# Fitting an antibody to an ATP-binding protein from Actinomycetota

An arginine sits in a loop of this ATP-binding protein from Actinomycetota, close to a histidine and beside strands carrying both greasy and charged side chains. Our binder is an antibody Fv with heavy (HC) and light (LC) variable domains. Every structure and outcome here is computed, with no affinity measurement behind it.

Target sequence: MEIKIGIQHTARELNLESNLSAEEVEAAVAAALKDGGVLTLADEKDRKVLIPGSKIAYVELGEPTGRRVGFGAI

Starting antibody: VH: EVQLVESGGGLVQPGGSLRLSCAASGFTISEYMMHWVRQAPGKGLEWVASIVASNGETYYADSVKGRFTISADTSKNTAYLQMNSLRAEDTAVYYCARDPGYIILNDPDSGDYWGQGTLVTVSS VL: DIQMTQSPSSLSASVGDRVTITCRASQSVGAELAWYQQKPGKAPKLLIYSASYLQSGVPSRFSGSRSGTDFTLTISSLQPEDFATYYCQQSFSDVYTFGQGTKVEIK

Backbone model:
Amino acid sequence: MEIKIGIQHTARELNLESNLSAEEVEAAVAAALKDGGVLTLADEKDRKVLIPGSKIAYVELGEPTGRRVGFGAI
Amino acid sequence: EVQLVESGGGLVQPGGSLRLSCAASGFTISEYMMHWVRQAPGKGLEWVASIVASNGETYYADSVKGRFTISADTSKNTAYLQMNSLRAEDTAVYYCARDPGYIILNDPDSGDYWGQGTLVTVSS
Amino acid sequence: DIQMTQSPSSLSASVGDRVTITCRASQSVGAELAWYQQKPGKAPKLLIYSASYLQSGVPSRFSGSRSGTDFTLTISSLQPEDFATYYCQQSFSDVYTFGQGTKVEIK
């Protein structure tokens, strides 16, 4: 599943491919938004990201079956 | 590699002005929040100002409001600190820093970055 | 503004000692507290992010913890290269603040 995370005060959008279900991601985000939490996510490439809950601007969940789309390979 | 290089420091009389520059390489400042942090000789760190380079939103410490202006030129990948009405207590090393916003473990380019600083001396 | 109060202001310790430095926020900052190390003539170096996460390349003898608005930096076995000044810094509000610093000196 593709996860897109907007970070407050930056134009950077973080994109992750995760094996977590939508429900698991929602639970992790809810925990991070609770009083001082930290969102910790890992993608299939062992890329671990730490985001203070107060810095999350938005989280967008992609479709359940992600496809790789390379430049020029549509 | 990520680098920040400050310049424009020097000796100035009270009431004078200086403009500091922070030239960034290895990343695009429009993607980050940039900071100026100062340290008076023998003293602690003091945050001075911040800019969200993508939209120009700015924040200032009370000690510098109305006298200092932070700005960014995204086409030159450079942040600036315009310092007016300088006082003796503004004497410090001025650091430019990149705010990480988040941290990616196992990524050597993740995290904060600081320049080596530029000295501003305000003295008669 | 959120005030960050560090304690102690300075300490003297021997190589091998366990050192603790505390930082108290005047109001909640969540886990958005960083610890920095600074050596004379150098820019600050990030040690701990989000209260308890070690920055890449930081030795495991450094650790951070949080209890409410109280934060602790611990060096489990002080090494010669650890003599420096340490700062806490909150990033919860748009007006950032540092603690006043703790100087760690060799006995």

Numbering runs sequentially along each chain, without an antibody scheme. Residues marked HC or LC are the binder's, and all others are the target's.

Initially, the heavy chain meets His9 and Arg12, and its third binding loop, CDR-H3, pairs backbones with Lys48 and Leu50. The light chain covers Gly36, Pro52, Ser54 and Lys55. Each design is compared with the reference, the best so far.

## CDR-H3 and the target strand

What happens if we change HC Ile104 to Tyr and HC Leu105 to Glu? The design is predicted to bind better and becomes the reference. The isoleucine touched Arg47, whereas tyrosine also reaches Val49 and hydrogen-bonds to Asp43. Glutamate gives up Leu50 but keeps the backbone pairing with Lys48 and settles against Arg47, whose positive charge plausibly suits it. Elsewhere, Arg12 gains salt bridges while Lys55 loses bonds to the light chain.

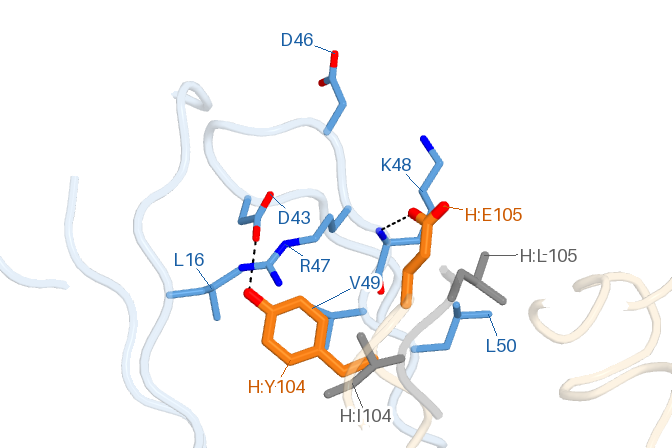
HC Ile104 to Tyr and HC Leu105 to Glu near Asp43, Arg47, Lys48 and Val49, with old side chains gray, new ones orange and target residues blue. Dashes in these pictures mark polar contacts in a single prediction; only those that persist from model to model count as bonds in the text.

How about HC Ile103 to Val with LC Tyr96 to Asp? The modelled interaction gets much weaker. Valine retains the backbone bond to Leu50 and even leans on that residue. Aspartate, however, loses the tyrosine's hydrogen bond to Lys55, perhaps because it is too short despite its complementary charge.

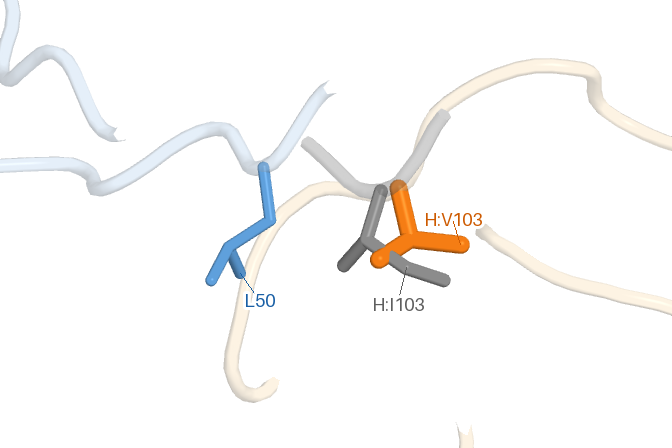
HC Ile103 to Val beside Leu50.

And HC Gly101 to Ser with HC Ile103 to Ala? This pair comes out far behind in the prediction. The glycine had grazed Ile7, Ile51, Pro52 and Lys55, and the isoleucine had paired with Leu50. No reliable complex emerges, so contacts cannot explain the loss.

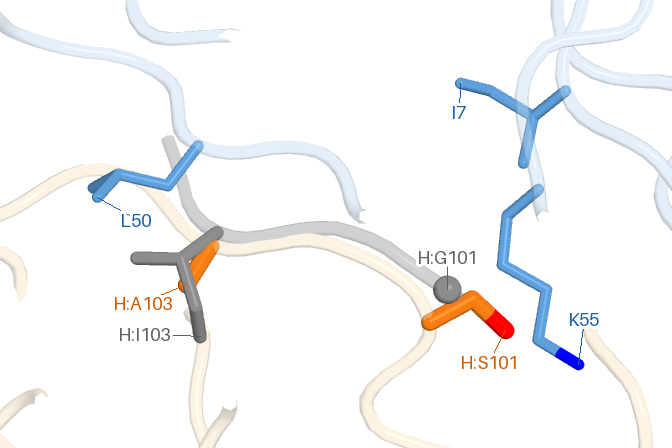
HC Gly101 to Ser and HC Ile103 to Ala, with Ile7, Leu50 and Lys55.

## Around Arg12, Pro52 and the strand between

What follows from HC Glu31 to Tyr and LC Glu32 to Val? Together they are predicted to boost binding, and both are carried forward. Tyrosine trades a salt bridge with Arg12 for contact spanning Ala11 and Arg12. Valine gives up a hydrogen bond to Ser54 and nestles against Gly36 and Pro52. Both patches may favor nonpolar cover, though the credit cannot be divided.

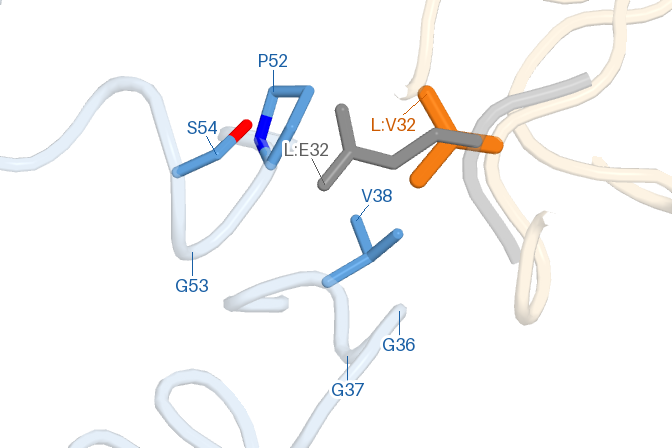
LC Glu32 to Val among Gly36, Pro52 and Ser54.

Where do HC Ile103 to Leu and LC Ser50 to Ala take us? The design is inferior by the score. The backbone bond to Leu50 survives, as does the light chain's contact with Val38, leaving no visible explanation.

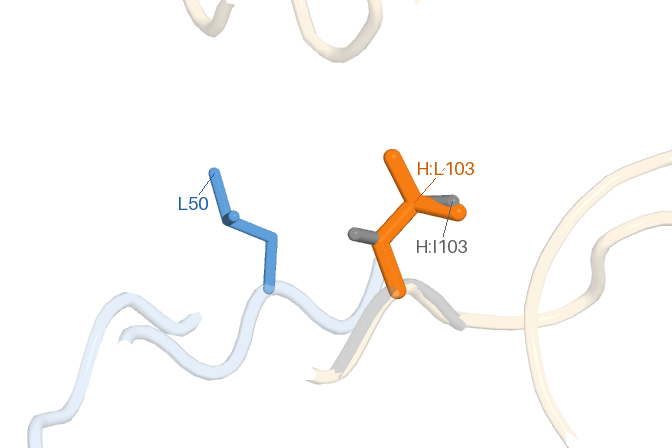
HC Ile103 to Leu next to Leu50.

What if we combine HC Tyr104 to Ile with LC Phe92 to Leu? The prediction is for worse binding. Isoleucine keeps Arg47 and Val49 and picks up Leu14, but has no hydroxyl to offer Asp43. The leucine touches Gly36 as phenylalanine did, so suspicion falls on the heavy-chain substitution.

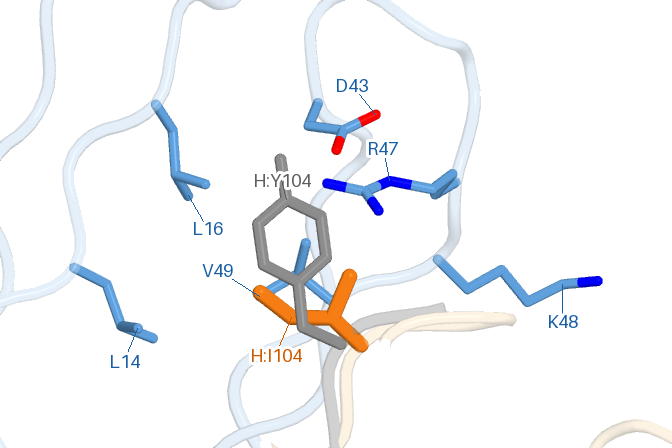
HC Tyr104 to Ile, with Leu14, Asp43, Arg47 and Val49.

What comes of HC Tyr31 to His, HC Tyr102 to Thr and LC Tyr49 to Ala? Predicted binding diminishes sharply. HC Tyr102 had lain against Ile7, Arg12, Leu14 and Ile51, HC Tyr31 against Ala11 and Arg12, and LC Tyr49 against Leu50. Removing so much aromatic surface could be costly, but the model finds no trustworthy arrangement to inspect.

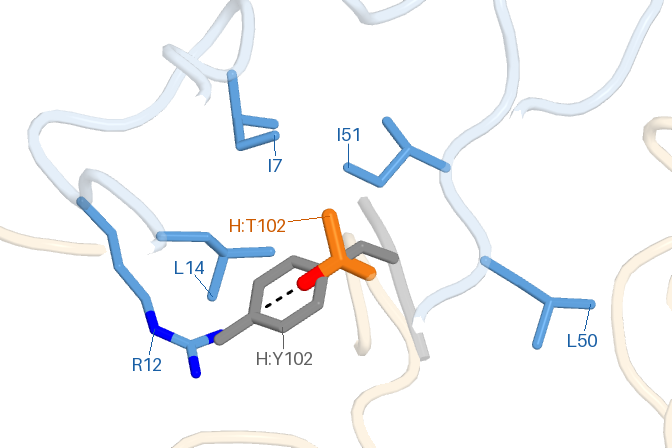
HC Tyr102 to Thr amid Ile7, Arg12, Leu14 and Ile51.

How does HC Tyr31 to His fare alongside LC Asp94 to Phe? It comes out behind in the prediction. The smaller histidine ring keeps Arg12 but lets go of Ala11. Phenylalanine rests on His9 and Lys55, where aspartate only brushed His9, so added contact does not guarantee a gain.

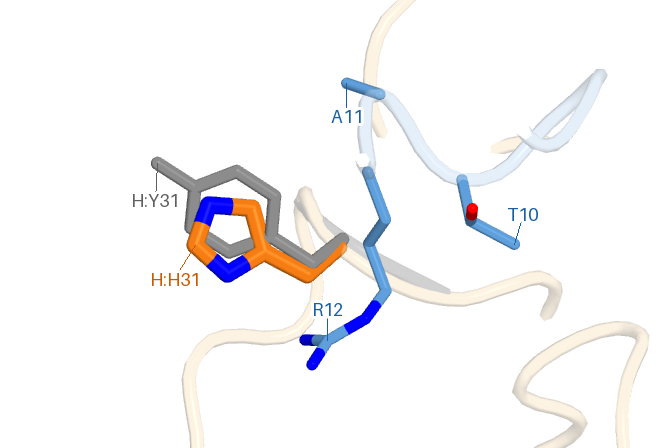
HC Tyr31 to His beside Ala11 and Arg12.

## The His9 loop and the light-chain flank

What do HC Ser30 to Ala, HC Val52 to Ser and HC Ile103 to Met achieve? The modelled interaction gets stronger, giving a new reference. HC Ala30 forms a backbone hydrogen bond with Ala11, where serine merely skimmed Thr10. HC Ser52 keeps valine's contact with His9 and adds a hydrogen bond to its backbone, while HC Glu57 also bonds to His9. Methionine preserves the Leu50 pairing, so the loop's new bonds are the likelier cause.

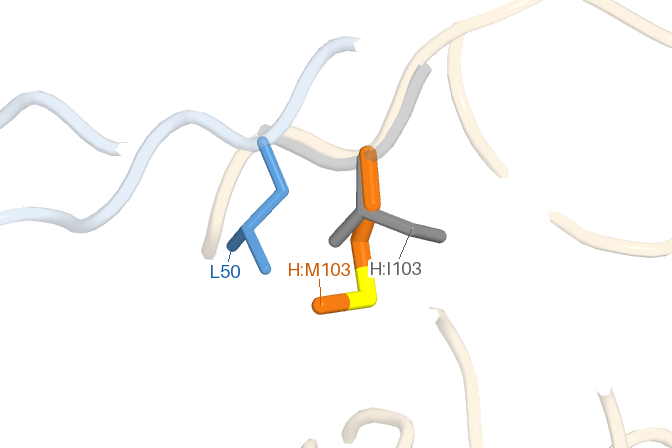
HC Ile103 to Met alongside Leu50.

Suppose we make HC Tyr104 to Leu and LC Val32 to Glu: what then? The design is predicted to bind far worse. Leucine holds Arg47 and Val49 but abandons Asp43. Glutamate adds hydrogen bonds to Ser54 and a salt bridge with Lys55, yet these may not repay the cost of stripping water from a charge.

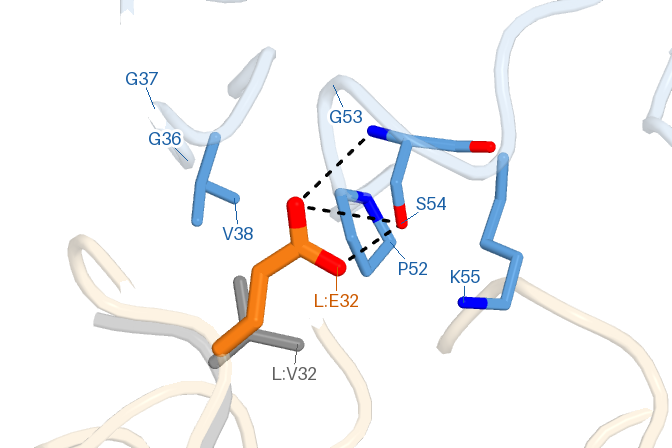
LC Val32 to Glu near Gly36, Pro52, Ser54 and Lys55.

What is the effect of HC Tyr32 to Phe, LC Tyr49 to Ile and LC Tyr53 to Phe? The result is markedly inferior by the score. HC Phe32 still touches Arg12 but lacks the hydroxyl that bonded to it. Both light-chain positions lose steady contact, LC Ile49 with Leu50 and Pro52, and LC Phe53 with Leu50. The backbone bond to Ala11 also disappears, so blame may be shared.

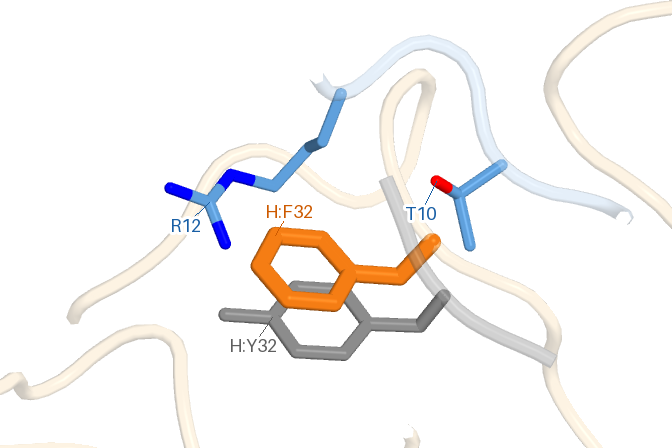
HC Tyr32 to Phe, with Thr10 and Arg12.

What about HC Ala30 to Ile with LC Phe92 to Leu? This design comes out ahead in the prediction and takes over as the reference. Isoleucine keeps the backbone bond to Ala11 and adds nonpolar contact with it. Leucine again simply replaces phenylalanine at Gly36, which suggests, without proving, that the gain comes from HC Ile30.

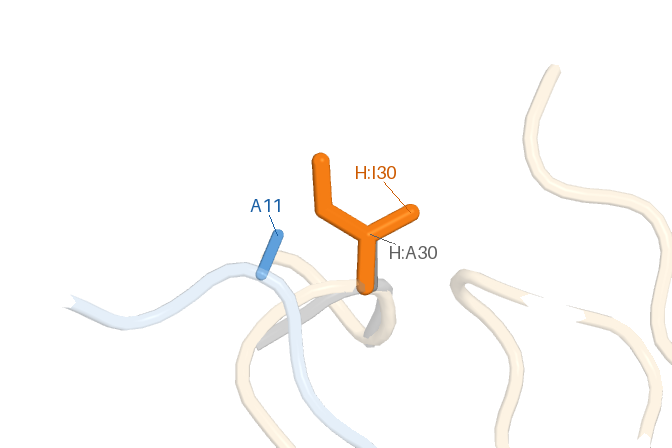
HC Ala30 to Ile against Ala11.

## CDR-H3 and CDR-H1

What do we get from HC Gly101 to Phe and HC Glu105 to Asp? The modelled interaction becomes far weaker. Phenylalanine presses on Ile7 and Arg12, while HC Tyr102 loses Ile7 and HC Ile30 loses Ala11, as though the ring crowds the site. The shorter aspartate retains only the backbone pairing with Lys48 and no longer reaches Arg47.

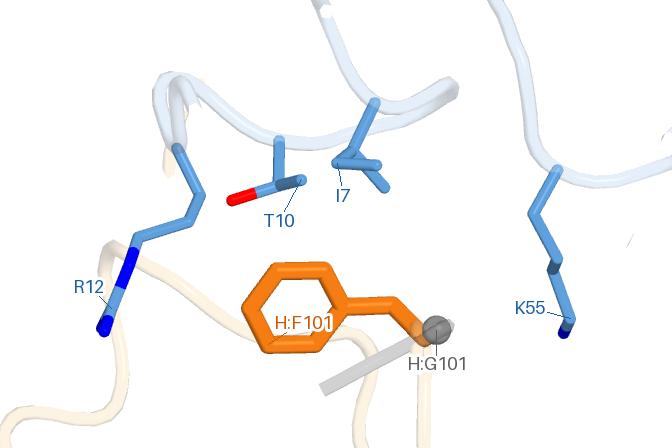
HC Gly101 to Phe near Ile7, Thr10, Arg12 and Lys55.

How does the antibody respond to HC Tyr31 to Glu and HC Tyr32 to Asn? These substitutions are predicted to diminish binding. Glutamate regains its salt bridge with Arg12 but leaves Ala11. Asparagine loses the hydrogen bond to Arg12 and only grazes His9 and Thr10.

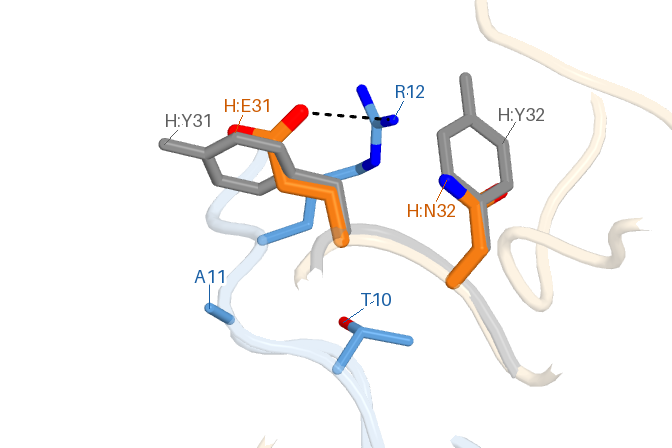
HC Tyr31 to Glu and HC Tyr32 to Asn along Thr10, Ala11 and Arg12.

And if HC Tyr31 to Glu accompanies HC Tyr104 to Ile? The design is predicted to bind worse. Glutamate again exchanges Ala11 for the Arg12 salt bridge, and isoleucine exchanges Asp43 for Leu14. Both restore starting residues, supporting the value of at least one of these tyrosines.

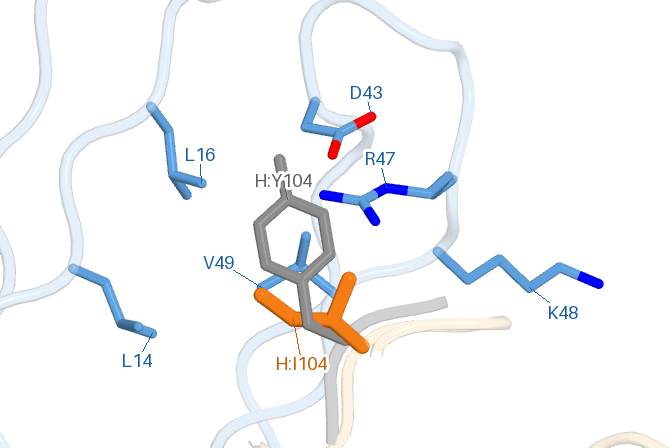
HC Tyr104 to Ile among Leu14, Asp43, Arg47 and Val49.

What results from HC Tyr31 to Arg, HC Tyr32 to Phe and HC Tyr104 to Phe? The trio falls far behind in the prediction. HC Arg31 makes a backbone hydrogen bond to Arg12, but loses Ala11 and brings like charges together. HC Phe32 loses its bond to Arg12. HC Phe104 touches the same neighbors as tyrosine without bonding to Asp43, hinting that the ring alone is insufficient.

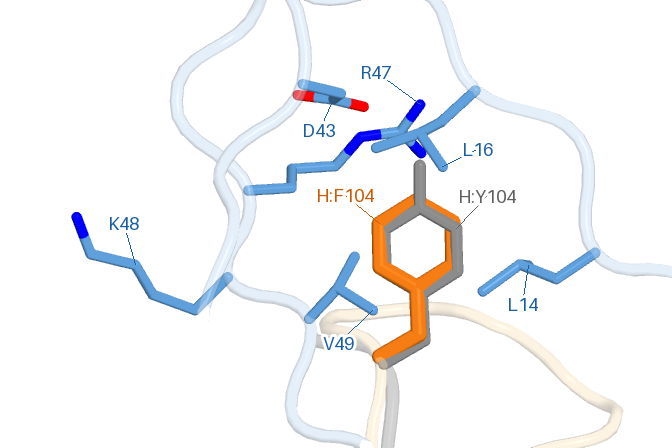
HC Tyr104 to Phe, with Asp43, Arg47 and Val49.

## What the site asks of a binder

The best design overall carries HC Ile30, Tyr31, Ser52, Met103, Tyr104 and Glu105, with LC Val32 and Leu92. It is predicted to bind far better than the start, and its modelled interface is confident.

Final antibody: VH: EVQLVESGGGLVQPGGSLRLSCAASGFTIIYYMMHWVRQAPGKGLEWVASISASNGETYYADSVKGRFTISADTSKNTAYLQMNSLRAEDTAVYYCARDPGYMYENDPDSGDYWGQGTLVTVSS VL: DIQMTQSPSSLSASVGDRVTITCRASQSVGAVLAWYQQKPGKAPKLLIYSASYLQSGVPSRFSGSRSGTDFTLTISSLQPEDFATYYCQQSLSDVYTFGQGTKVEIK

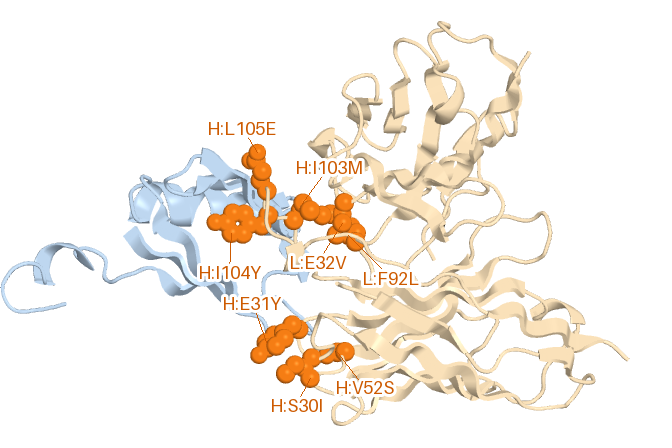
The final complex, with the target pale blue, the binder pale orange and side chains that differ from the start as orange spheres.

Because substitutions came in groups, preferences at single positions remain inferences. Along the strand, the predictions favor backbone pairing through HC Met103 and HC Glu105, with HC Tyr104 supplying a ring for Arg47 and Val49 and a hydroxyl for Asp43.

At the loop, they favor nonpolar HC Ile30 on Ala11, small polar HC Ser52 at His9, and HC Tyr31, Tyr32 and Tyr102 around Arg12, whose charge HC Asp109 answers. On the light-chain side, they favor compact, uncharged LC Val32 by Gly36 and Pro52, LC Tyr49 and Tyr53 over Leu50, and LC Tyr96 reaching Lys55.

The predictions discourage replacing HC Gly101, shortening HC Glu105, removing the rings or hydroxyls of these tyrosines, and giving up close nonpolar contact for a salt bridge.